User: A phenylalanine on one helix of the ribonuclease P protein component marks the site this nanobody faces. How does the starting design meet it?

Target: MRRIGNTPILKENEIKRVFENPKRISSDSFILLYKDGKEKKVAFTVKKGNYRTIVERNRMKRILRKLFVENESEFDKNLNYVFIANRKILTKDIEKLKEEFSDIVKKVKEV

Starting nanobody: DVQLVESGGGLVQPGGSLRLSCAASESIESLFLMAWYRQGPGEQRELVAVIVLDAFTFYADSVKGRFTISRDNAKNMVYLLMSNLRPEDTAVYYCNRSSGSPWGQGTQVTVSS

Backbone model:
Amino acid sequence: MRRIGNTPILKENEIKRVFENPKRISSDSFILLYKDGKEKKVAFTVKKGNYRTIVERNRMKRILRKLFVENESEFDKNLNYVFIANRKILTKDIEKLKEEFSDIVKKVKEV
Amino acid sequence: DVQLVESGGGLVQPGGSLRLSCAASESIESLFLMAWYRQGPGEQRELVAVIVLDAFTFYADSVKGRFTISRDNAKNMVYLLMSNLRPEDTAVYYCNRSSGSPWGQGTQVTVSS
Repeated sequence: MRRIGNTPILKENEIKRVFENPKRISSDSFILLYKDGKEKKVAFTVKKGNYRTIVERNRMKRILRKLFVENESEFDKNLNYVFIANRKILTKDIEKLKEEFSDIVKKVKEV
Repeated sequence: DVQLVESGGGLVQPGGSLRLSCAASESIESLFLMAWYRQGPGEQRELVAVIVLDAFTFYADSVKGRFTISRDNAKNMVYLLMSNLRPEDTAVYYCNRSSGSPWGQGTQVTVSS
């Protein structure tokens, strides 16, 4: 089973289900879509680009995964999460990204 | 609240192209997520493509690389450009929004030699 930290990764059909009437939390750099599930699962998605953005796309996913893992225990509900990152995270200050992500964490805990 | 009307379907040979259109009854600029679905004979309706605002797209694996979703907020339109069509793409195609609006009549796409 593919995992990020201790959280299983969503399969394609599970991602499709999240896109059908999801709940949403947005920030300048991130969009979090979520929906009820049987267990906590996660996916990280980035804007599809041409071949010259493959390295950047992988770096964007790496940034998202690190931010998620650093806050993994705060996602304590049985929800299916899809994180979407804007390309601007590649050039933003990491402390600003952590602040934005922390605000998302606060909002998701209140749901 | 938002009425969505699909058009642009038709009969096409394998390898052909079609552009489907989805006209909205009100401004789509504030609509977070727009999507295309399809339902083939005897199948359940399946998600084909998603556009989130103007920034992010998602495609089912079966159409990735062949289909392109786009939106034109000024015209209140969402499009699905379908290329290199295959017989298994034969279906009624529907557009919808993230909030689960009522389904429209759809538009029939038939890919046949």

Reply: That residue is F19, numbering each chain sequentially rather than by an antibody scheme. The binder's CDR2 residues V50, F56 and F58 gather around it. In CDR1, binder F32 rests on target R24, I31 and L33, while in CDR3, S98 forms a backbone hydrogen bond with target N21. All structures and binding changes here are computed, not measured.

User: In the first trial, might S99E with G100V bind more poorly than the parent, the best design so far?

Reply: Yes, poorer binding is expected. Both original CDR3 residues only graze target N21, and the variant has no reliable pose, so neither substitution can be singled out.

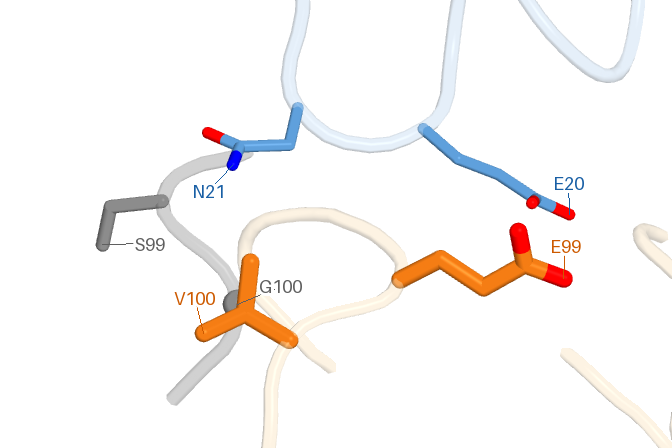
S99E and G100V laid onto the parent's pose near E20 and N21, with old side chains gray, new ones orange and target residues blue. These views use one predicted model apiece and draw its polar contacts as dashes; only those that persist from model to model count as bonds in the text.

User: Would F56D tighten or loosen the grip?

Reply: Loosen it, by prediction. F56 lies against target F19, T45, V46, K47 and I84, and with aspartate no dependable pose emerges. A small, charged group probably cannot cover this largely nonpolar patch.

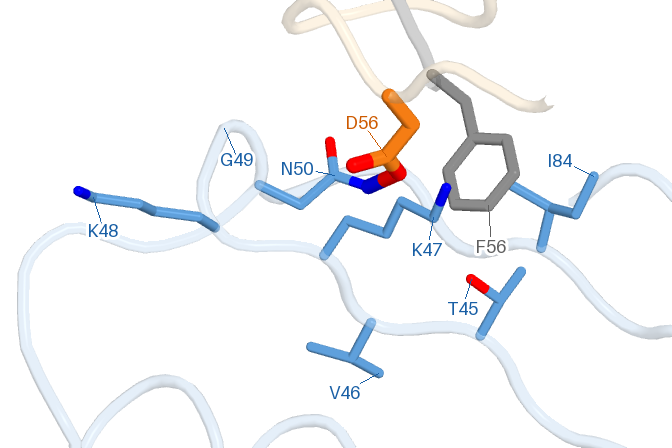
F56D with target T45, V46, K47 and I84.

User: Would you keep S99V or drop it?

Reply: Either way; predicted binding hardly shifts. Serine brushes target N21, whereas valine leans on E20 with no evident benefit. The parent keeps serine.

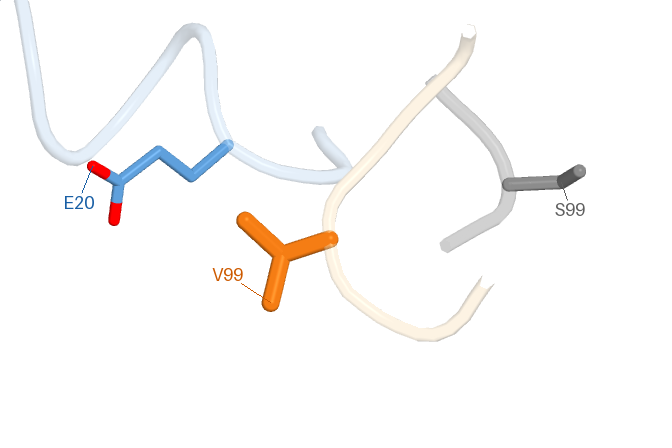
S99V beside target E20, with the parent laid onto the new pose.

User: What is the expected outcome of F56I?

Reply: Likely impaired binding. The ring's contacts around target F19 and I84 give way to an uncertain pose. Isoleucine is hydrophobic too, which suggests that the ring's size and flat shape matter.

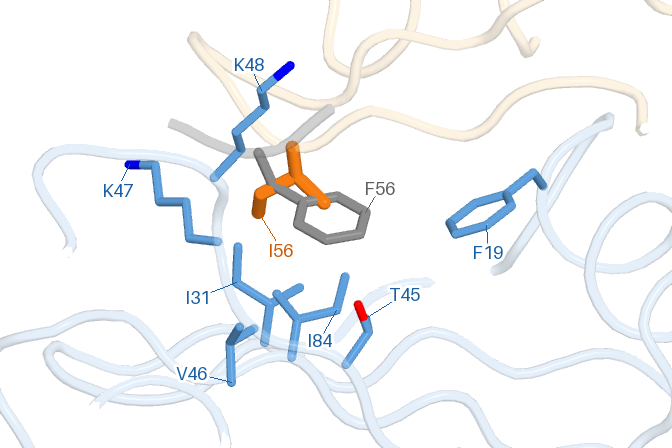
F56I with target F19, T45, V46, K47 and I84.

User: Does binding rise after F58V?

Reply: No, it is predicted to fall. F58 covers I15, K16 and F19 on the target helix, and the valine variant cannot be placed with confidence. Valine is probably too short to span them.

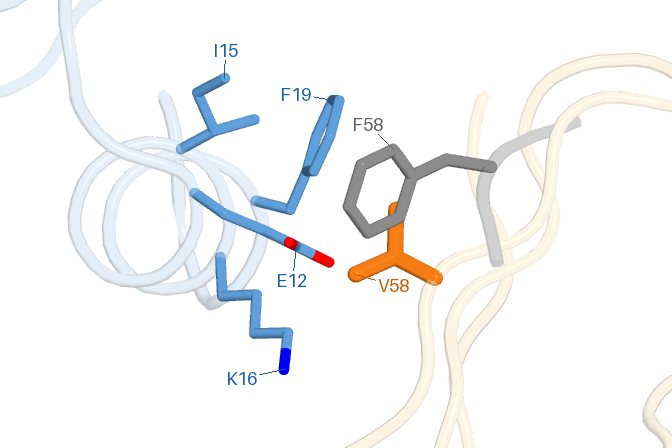
F58V facing target I15, K16 and F19.

User: Should I worry that G100D might wreck binding?

Reply: No, it should enhance it. Where glycine scarcely meets target N21, aspartate rests against it and forms a hydrogen bond, a natural pairing of carboxylate and amide. Binder S99 also gains packing and a backbone hydrogen bond with target E20, though binder L47 loses touch with target K16. G100D joins the parent.

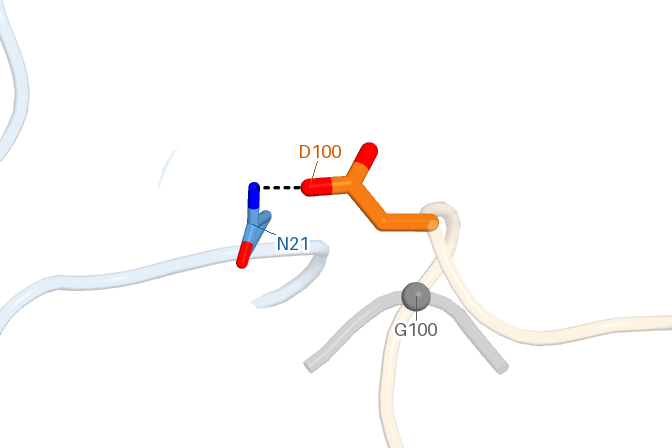
G100D beside target N21.

User: Might F32M with D100E bind more poorly?

Reply: Yes, weaker binding is predicted. The pose shifts: M32 touches target F30 and I31, giving up R24 and L33, and E100 loses the hydrogen bond to N21. Binder F56 also leaves target I84. New contacts, including a salt bridge from binder D61 to target K16, apparently don't compensate. Either substitution could be responsible.

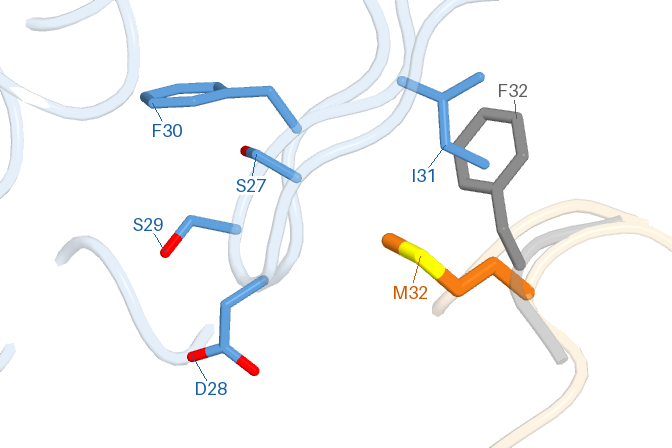
F32M near target F30 and I31, with the parent laid onto the new pose.

User: Would A55D strengthen or weaken the hold?

Reply: Weaken it greatly, in this prediction. Alanine just reaches target K47, and the variant has no trustworthy pose. An acid near a lysine looks reasonable, so the contacts don't explain this.

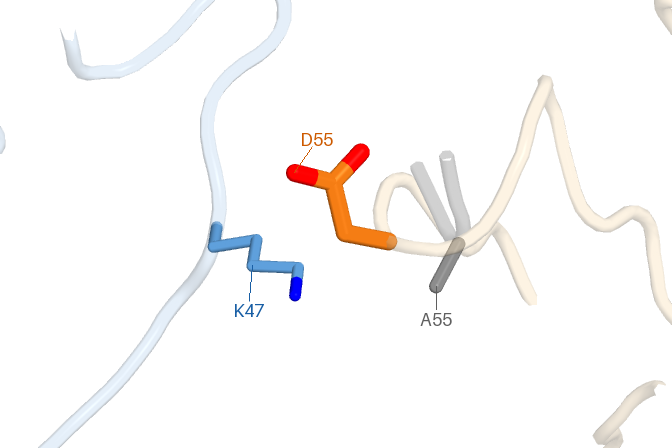
A55D near target K47.

User: Keep or drop L33F with D100T?

Reply: Drop it; modelled binding suffers badly. Binder L33 lightly touches target F19 and P22, D100 bonds to N21, and the variant finds no convincing pose. The larger ring may crowd the interface, or threonine may forfeit the hydrogen bond.

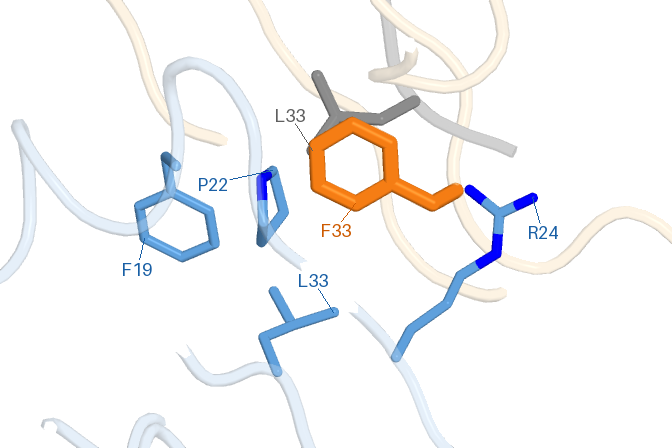
L33F among target F19, P22, R24 and L33.

User: How should F32W compare with the parent?

Reply: Binding is likely improved. Tryptophan keeps target R24 and L33 and trades I31 for P22. Its broader ring plausibly fits better against proline and the long arginine side chain. F32W is carried forward.

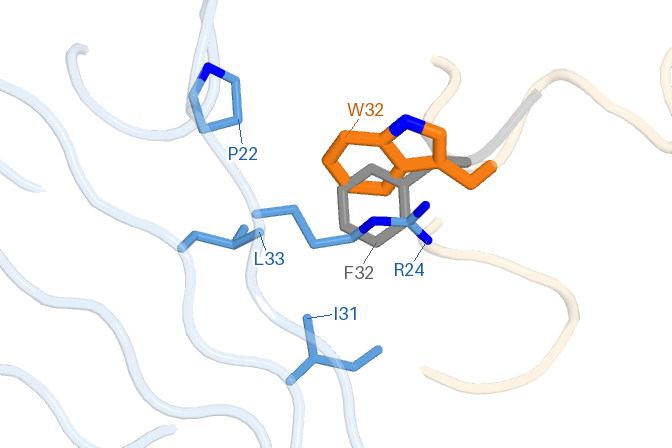
F32W with target P22, R24, I31 and L33.

User: Does F56H raise binding?

Reply: No, predicted binding falls steeply. Phenylalanine sits on target F19, T45, V46 and I84, while histidine yields no reliable pose. A smaller, more polar ring seems a poor replacement here.

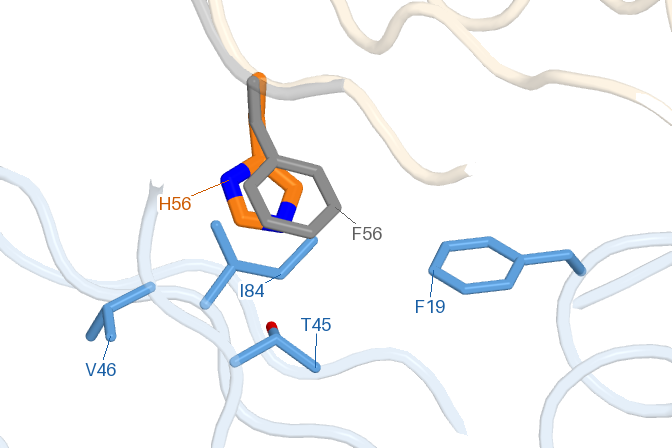
F56H laid onto the parent's pose, with target F19, T45, V46 and I84.

User: I'm worried L53D could spoil binding. Should I be?

Reply: No, it is expected to help. Leucine only skims target I31, whereas aspartate forms a salt bridge with R24, and binder F56 regains contact with target K47. A little-used hydrophobic side chain becomes a charge partner, which probably explains the gain. L53D enters the parent.

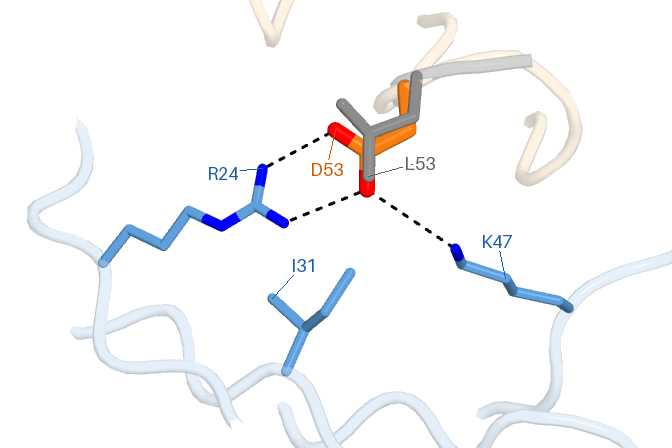
L53D with target R24, I31 and K47.

User: Would you expect poorer binding from D53R with F58L?

Reply: Yes, the prediction is far poorer, with no dependable pose. D53R puts a positive charge where the partner of target R24 sits, and F58L removes the ring from I15, K16 and F19. Both could hurt, and the trial doesn't separate them.

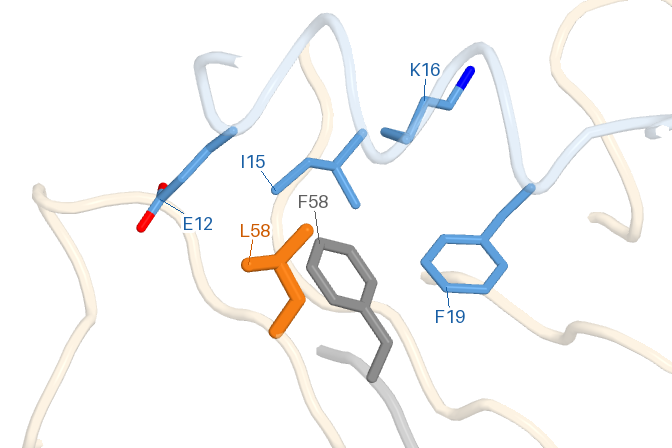
F58L facing target I15, K16 and F19.

User: Does F58S tighten the grip or loosen it?

Reply: It should loosen it sharply. No clear pose remains, presumably because small, polar serine leaves target I15, K16 and F19 uncovered.

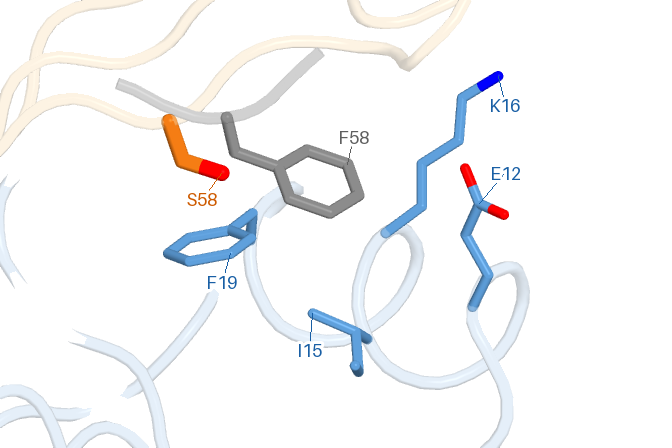
F58S opposite target I15, K16 and F19.

User: Is A55Y with F58I one to keep or drop?

Reply: Drop it; computed binding is much worse, and the pose is uncertain. A55 has no stable contact in the parent, while F58 lies on the target helix. Losing that ring fits the other results at 58, but tyrosine's bulk may contribute.

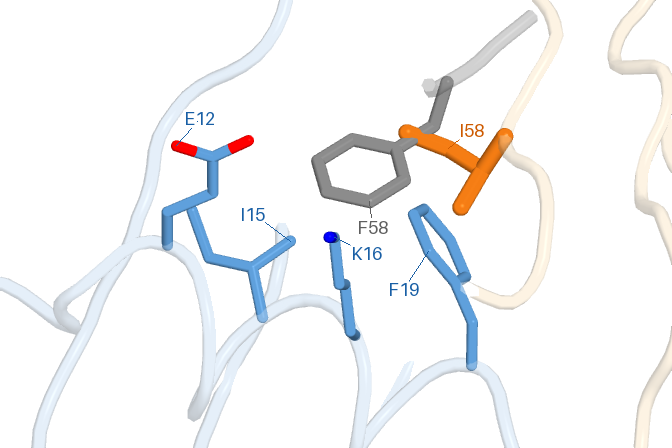
F58I beside target I15, K16 and F19.

User: What outcome is expected for F56R?

Reply: Binding is likely to be severely impaired. The binder takes a different pose, with arginine only grazing target E12 and F19 and the contacts with T45, V46, K47 and I84 gone. A flexible, positive side chain seems ill suited to a nonpolar patch beside a lysine.

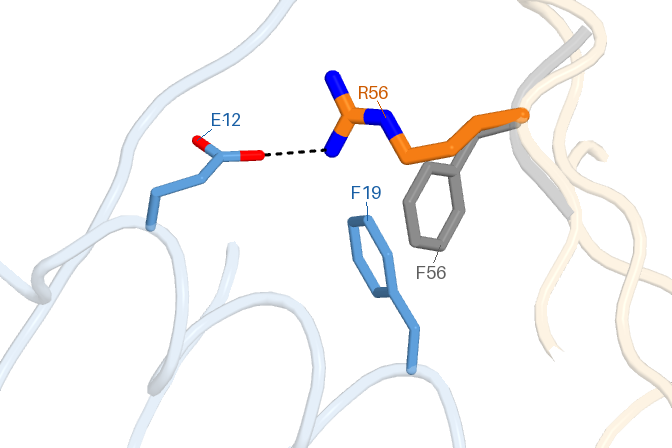
F56R near target E12 and F19, with the parent laid onto the new pose.

User: Does binding rise after S30N with A55D?

Reply: Yes, it is predicted to rise, and both are kept. Position 30 makes no lasting contact before or after. D55, unlike alanine, lies against target K47 and forms a salt bridge with it. That is a plausible source of the gain, but A55D alone fares much worse in the earlier parent. The difference could come from S30N or from F32W and L53D, acquired since.

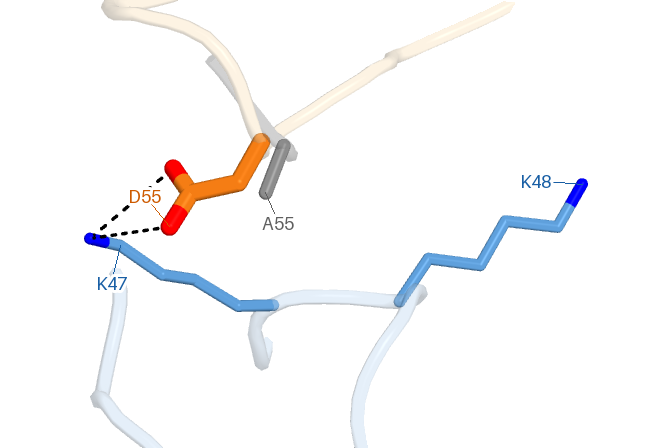
A55D with target K47 and K48.

User: Which design is best overall?

Reply: This latest one, carrying S30N, F32W, L53D, A55D and G100D. It is predicted to bind far better than the start, with a confidently modelled interface.

Final nanobody: DVQLVESGGGLVQPGGSLRLSCAASESIENLWLMAWYRQGPGEQRELVAVIVDDDFTFYADSVKGRFTISRDNAKNMVYLLMSNLRPEDTAVYYCNRSSDSPWGQGTQVTVSS

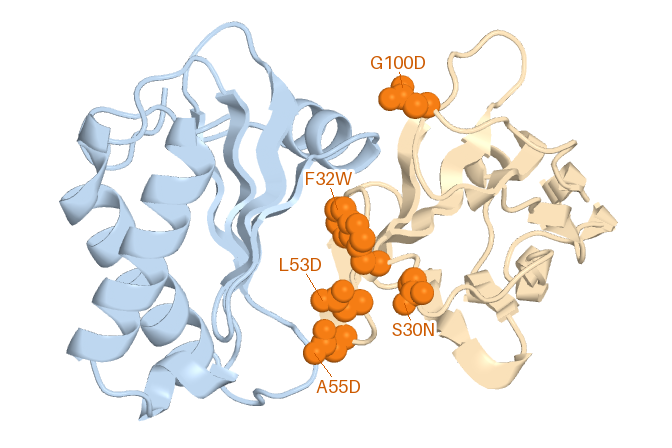
The final complex, with the target pale blue, the binder pale orange and side chains that differ from the start as orange spheres.

User: So what does this target want from a binder?

Reply: The predictions favor a hydrophobic core around target F19, with phenylalanine at binder positions 56 and 58. F56 reaches toward target T45, V46 and I84, and F58 covers I15 and K16. At binder position 32 they prefer tryptophan, against target P22, R24 and L33.

Around that core they favor aspartates with specific partners: binder D53 with target R24, D100 with N21 and, in the final context, D55 with K47. Binder position 99 tolerates serine or valine.

They argue against aliphatic, polar or charged replacements for F56 and F58. Reversing the charge at 53, replacing D100 with glutamate or threonine, and enlarging binder L33 also look unfavorable, though each appears only alongside another substitution.